# Editing a nanobody against a bacterial mRNA interferase

The starting design was a nanobody that sat against an mRNA interferase from Microbacteriaceae, with its CDR2 and neighboring framework laid along one stretch of the target and its CDR3 extending toward the N-terminus. All structures here were computed, and each effect on binding is a prediction from a modelled interface, not a measurement.

Target sequence: MRRGDVVAVRPDPAEPGEASKTRPCLVVSNDGANEAATTMGRGTITIVPVTTNVANARGEFQVLVSDGEALEAMGLTSTSKVQAEQVRTVSVERLAGIRGAAPGWVMQQVDHALRFHLSL

Starting nanobody, numbered sequentially rather than by an antibody scheme: DVQLVESGGGLVQPGGSLRLSCAASGDIFNISFNGWYRQAPGKQRELVATILAGGMRLYADSVKGRFTISRDNAKNTVYLQMNSLRPEDTAVYYCNAVWRGSSYRSRVYWGQGTLVTVSS

Co-folded model of the target and the binder:
Amino acid sequence: MRRGDVVAVRPDPAEPGEASKTRPCLVVSNDGANEAATTMGRGTITIVPVTTNVANARGEFQVLVSDGEALEAMGLTSTSKVQAEQVRTVSVERLAGIRGAAPGWVMQQVDHALRFHLSL
Amino acid sequence: DVQLVESGGGLVQPGGSLRLSCAASGDIFNISFNGWYRQAPGKQRELVATILAGGMRLYADSVKGRFTISRDNAKNTVYLQMNSLRPEDTAVYYCNAVWRGSSYRSRVYWGQGTLVTVSS
């Protein structure tokens, strides 16, 4: 699992009726941390959520993805936004699979949004 | 370019077993296998099992304890061992992988699918 992978993440807390429901999230933690967590089967990675609720997209905090090739590469079916301001850690136990990977130009925009959000 | 070829599908009785294979060819040095998906008639494609680069294995709740994903790096092949098969496991099974090229290019490759039918 690498930085820029799009992963399916279970809700927290998981509801019995929603145990199989997942949301796409973009991995933004470094590859060394990702490898350590996934090798041990324990620990956390850092993600930003992806949503199809694209209303009120906040351009400095969020990345809109509408390009068909990018959506396909990311395993997304419709126009989506990457919510960099909602960056968080998740337990690797919540991972339900890899859906795809973001292209480099998407990651460059996500990097910018993260720096903006975190004042880096 | 990458090609993924699934094999091992067929007709099996409830309670039976099958082993699916997904072999990669082409530009295999830049790929990471994600895992296995399935699509039943009239349903959306769903994740079945994934294997992360660190070796962590993840399963849909509906197949936990019955299915096992494994990887043979020497053969560039992932496997899905399916035990205690049920009629609801009837689907076309797909594998996928992420290819990552130079200059931040990425692409998801899918196999053609292999049909699994579980019926008496």

The binder's N34, L47, T50, L52 and L58 covered target residues L95 to I98, while its M56 rested on target T38, G41 and V92. Binder D61 formed a salt bridge with target R10, and binder R100 formed another with target D5. Each mutant was compared with the template, meaning the best design up to that point.

Mutant 1. A53W, in CDR2, was computed to be unfavorable. The alanine had only grazed target M1, and with tryptophan the nanobody could not be placed reliably. The bulky ring may have lacked room there.

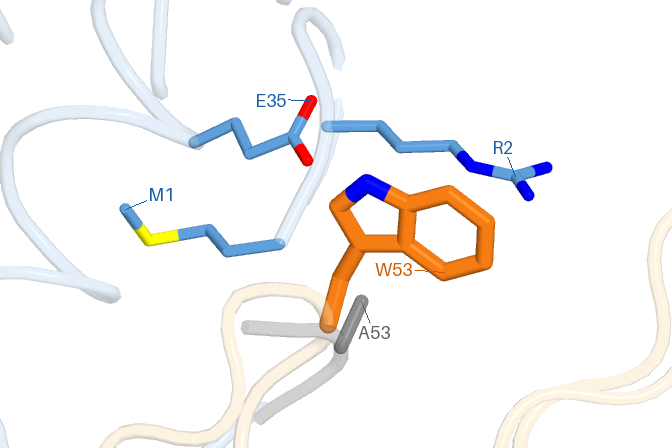
A53W beside target M1, R2 and E35, with the old side chain gray, the new one orange and target residues blue. The close-ups each come from a single predicted structure, whose polar contacts are dashed; some don't hold up in repeat predictions, and the text doesn't count them.

Mutant 2. For G54N, in CDR2, the predicted effect was strongly positive. Glycine had hardly reached target T38 and T39, whereas asparagine hydrogen-bonded to E35 and T38. A short amide can both donate and accept hydrogen bonds, which probably suited this polar helix. Some packing was lost elsewhere, but binder F33 settled onto target I98 and G100, and binder T50 bonded to the I98 backbone. This became the template.

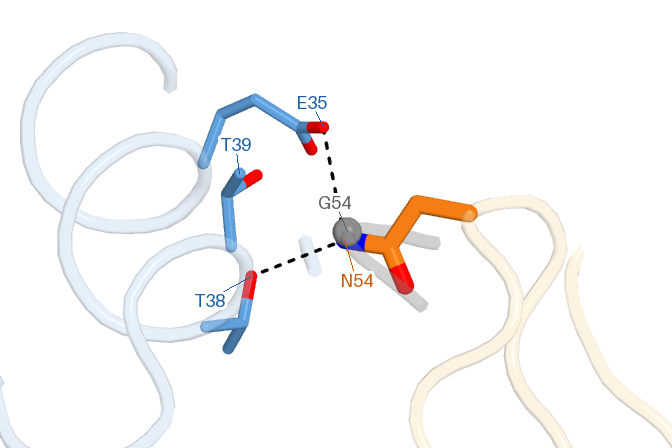
G54N with target E35, T38 and T39.

Mutant 3. M56L in CDR2 and V98L in CDR3 together were computed to be unfavorable. L56 kept the methionine's contact with target T38 but lost V92. L98 lay against target G100 and A101, where valine had barely reached G100, while binder F33 lost its own contact with G100. The larger leucine may have competed with that ring, though neither edit was tested alone.

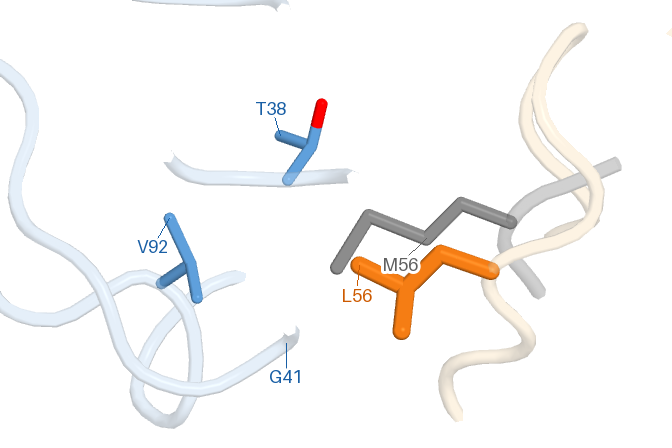
M56L with target T38, G41 and V92.

Mutant 4. Pairing L58F in CDR2 with R100N in CDR3 had a strongly negative predicted effect. L58 had packed against target L95 and G97, and R100 against target R2 and A101 while pairing with D5. No dependable pose emerged. Asparagine is short and neutral, so losing the salt bridge was one plausible cause.

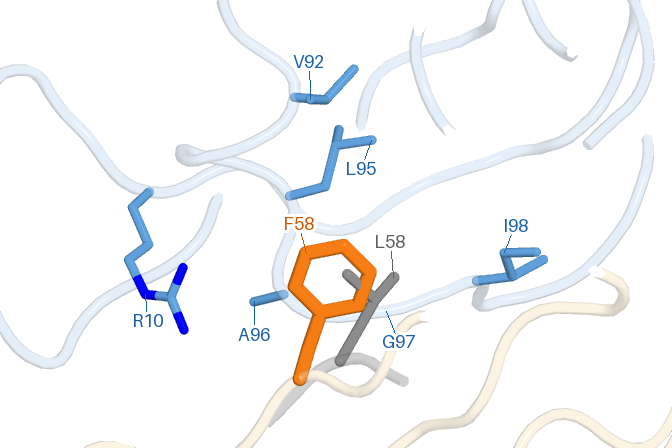
L58F with target L95, A96, G97 and I98.

Mutant 5. T50I and Y59G, both in CDR2, were computed to be highly unfavorable. T50 had touched target I98 and bonded to its backbone, and the backbone of Y59 had bonded to target R10. The mutant's placement was uncertain. Isoleucine lacks threonine's hydroxyl and glycine can loosen a strand, so either could have contributed.

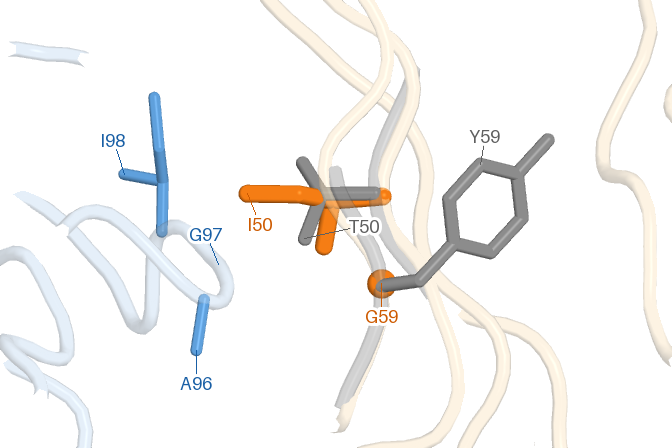
T50I and Y59G, laid onto the earlier pose, with target A96, G97 and I98.

Mutant 6. The predicted effect of V108L, in CDR3, was sharply negative. Leucine rested on target A73 just as valine had, so the local contact did not explain the result. Elsewhere, binder F33 came off target I98 and G100 as other contacts formed, suggesting that the cost came from a less suitable fit nearby.

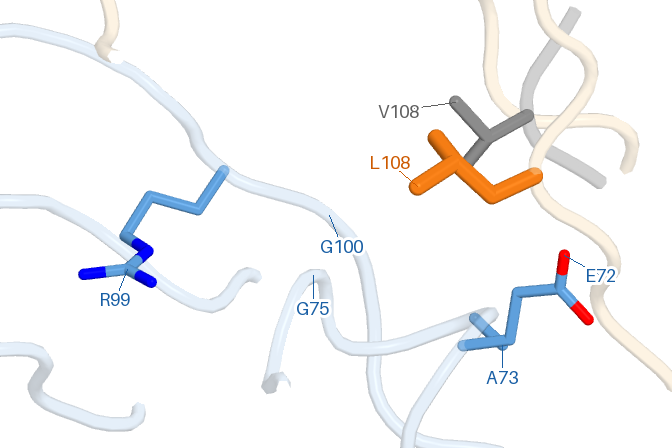
V108L with target E72, A73 and G75.

Mutant 7. Combining L52V and M56L in CDR2 was computed to be favorable. L52 had packed against target M1 and I98, which the shorter valine only brushed. L56 held target T38 but not V92, and binder N54 lost its hydrogen bond to T38. These thinner contacts offered no clear explanation for the gain. Both edits entered the template.

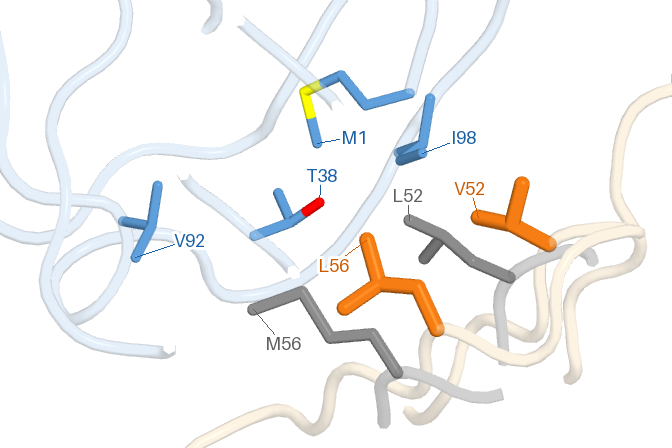
L52V and M56L with target M1, T38, V92 and I98.

Mutant 8. N54R with L56R, in CDR2, had a strongly negative predicted effect. In the template, N54 lay lightly against target M1 and E35, and L56 sat on target T38. No convincing pose was found with the arginines. Despite the acidic E35 nearby, these long, charged side chains may have crowded the helix or repelled each other.

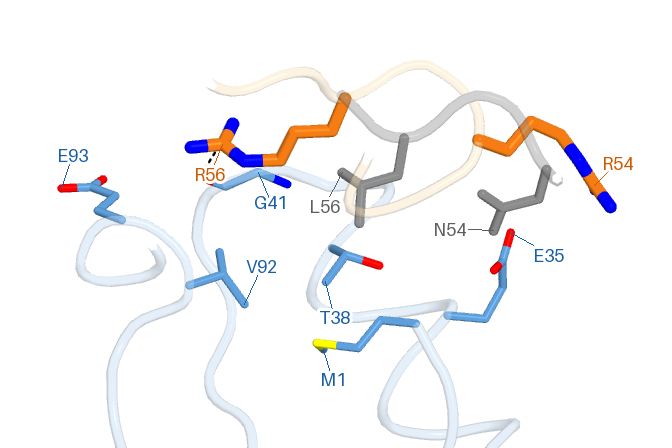
N54R and L56R with target M1, E35, T38 and V92.

Mutant 9. L58F, this time alone, was computed to be unfavorable. The ring kept leucine's contacts with target L95 and G97 and added A96 and I98. Touching more of the target did not help, perhaps because a flexible aliphatic side chain fitted this loop better than a rigid ring.

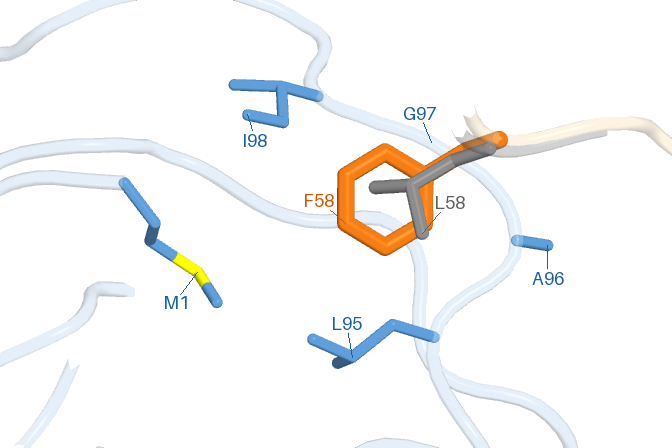
L58F with target L95, A96, G97 and I98.

Mutant 10. For F33Y in CDR1 with L56Y in CDR2, the predicted effect was markedly negative. F33 had covered target I98 and G100; tyrosine kept I98, left G100 and hydrogen-bonded to D5. Y56 lay on target T38, as leucine had. The new hydroxyl at 33 may have intruded on binder R100's pairing with D5, but bulk at 56 could also have been responsible.

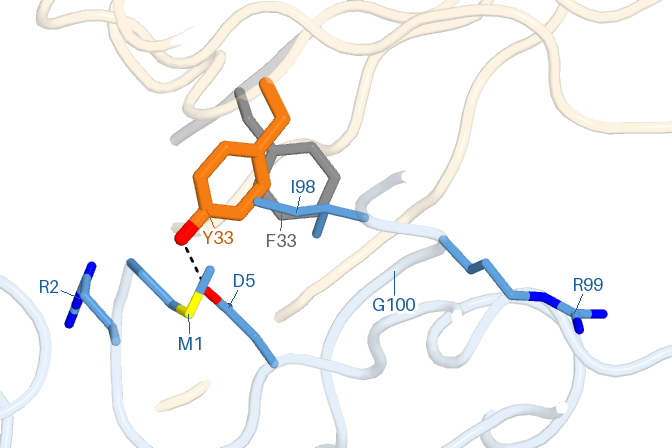
F33Y with target D5, I98 and G100.

Mutant 11. L58A in CDR2 and R100H in CDR3 were computed to be very unfavorable, and the complex could not be modelled with confidence. Alanine offered little to replace leucine's packing on target L95 and G97. Histidine, shorter than arginine and usually neutral, was unlikely to preserve the salt bridge to target D5.

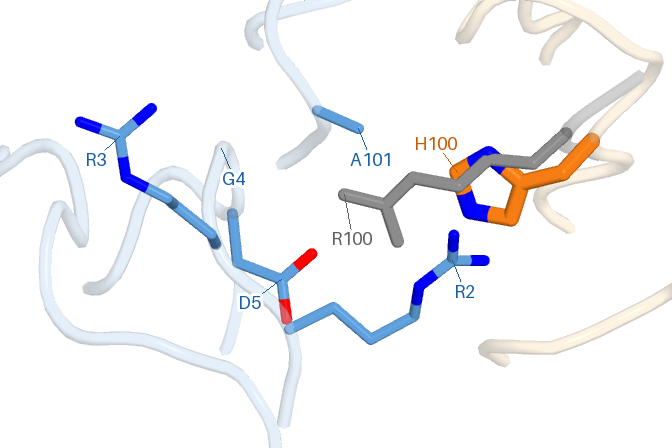
R100H, laid onto the earlier pose, with target R2, R3, D5 and A101.

Mutant 12. A large negative effect was predicted for T50F in CDR2 with R107N in CDR3. F50 met target L95 and G97 in place of threonine's packing and hydrogen bond at I98. R107 had just skimmed target E69, and N107 made no lasting contact. The nanobody shifted and its F33 left target I98 and G100, possibly because the ring at 50 was too large for the old pose.

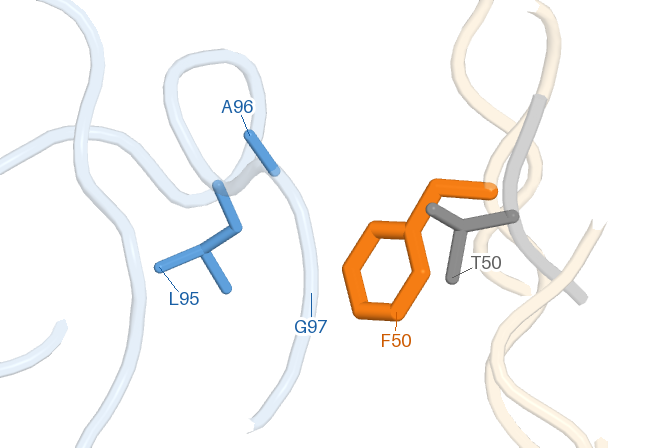
T50F, with the old binder laid onto the new pose, beside target L95, A96 and G97.

Mutant 13. I28T in CDR1 and R57T in CDR2 were computed to be unfavorable. Neither position touched the target consistently before or after, and binder L58 gained contact with target I98. The contacts left this result unexplained.

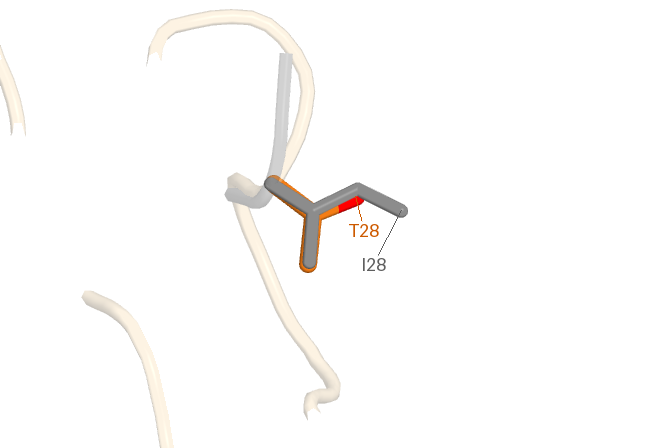
I28T, with no target residue close enough to be drawn.

Mutant 14. The predicted effect of A53N, in CDR2, was essentially neutral. Neither alanine nor asparagine made a stable target contact, so the amide apparently had no partner. The template was kept.

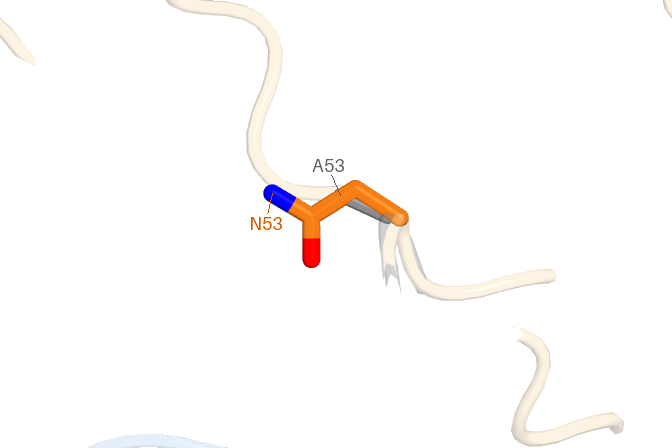
A53N, with no target residue near enough to appear.

Mutant 15. F29S in CDR1 with S103G in CDR3 was computed to be favorable. Neither original residue had steadily touched the target, nor did S29, but the backbone of G103 hydrogen-bonded to target R2. Binder R100 gained a bond to the target's R3 backbone and binder N54 regained T38, while binder S106 and V108 let go of target A101 and A73. Glycine's flexibility may have let CDR3 settle toward the N-terminus, although its share could not be separated from that of F29S. Both edits joined the template.

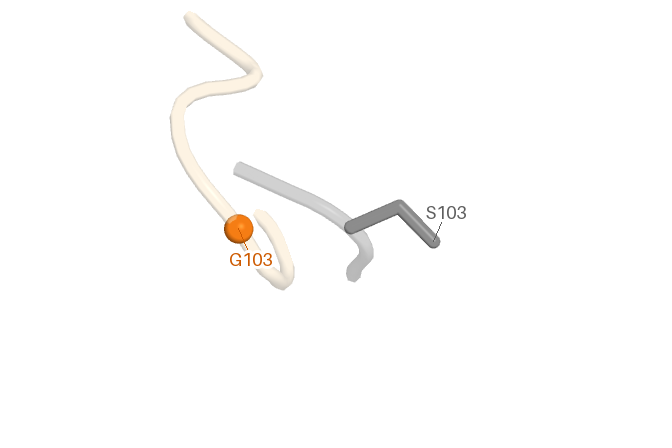
S103G, with the old binder laid onto the new pose and no target residue close enough to be drawn.

Mutant 16. R100Y and G101Y, in CDR3, had a strongly negative predicted effect. R100 had engaged target R2, R3, D5 and A101, and the backbone of G101 had bonded to R2. The mutant yielded no trustworthy pose. The tyrosines removed both a charge and a flexible glycine, and either loss could have unsettled the loop.

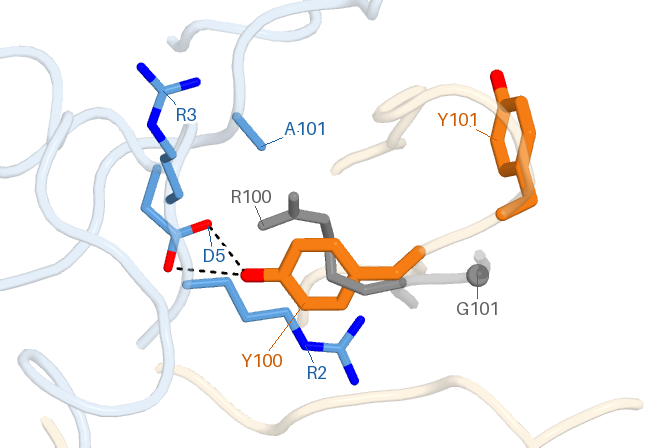
R100Y and G101Y with target R2, R3, D5 and A101.

The best design overall was mutant 15, carrying F29S, L52V, G54N, M56L and S103G. Its interface was modelled with confidence, and its predicted binding was far better than that of the starting design.

Final sequence: DVQLVESGGGLVQPGGSLRLSCAASGDISNISFNGWYRQAPGKQRELVATIVANGLRLYADSVKGRFTISRDNAKNTVYLQMNSLRPEDTAVYYCNAVWRGSGYRSRVYWGQGTLVTVSS

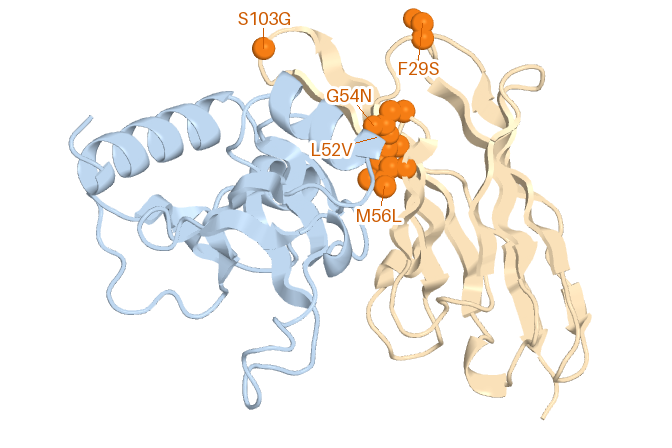
The final complex, with the target pale blue, the binder pale orange and side chains that differ from the start as orange spheres.

What does this target want from a binder? Along target L95 to G100, the predictions favor close, mostly nonpolar packing from binder F33, L47 and L58, with a small hydroxyl-bearing residue at 50 to bond to the I98 backbone. Near target T38, they favor asparagine at binder 54, the clearest single gain, flanked by modest aliphatic side chains at 52 and 56.

At the target's N-terminus, they favor arginine at binder 100 to pair with D5, despite the like charge of target R2. Every replacement fared much worse, though always alongside another edit. Binder glycines 101 and 103 offered backbone bonds to target R2, and binder Y104 rested on target R3, G104 and M107. Binder Y59 and D61 held target R10 through a backbone bond and a salt bridge.

The predictions mainly argue against added bulk: tryptophan at binder 53, phenylalanine at 58 and even leucine at 108 were each unfavorable alone. Paired edits also cautioned against losing the threonine at 50 or placing arginines at 54 and 56.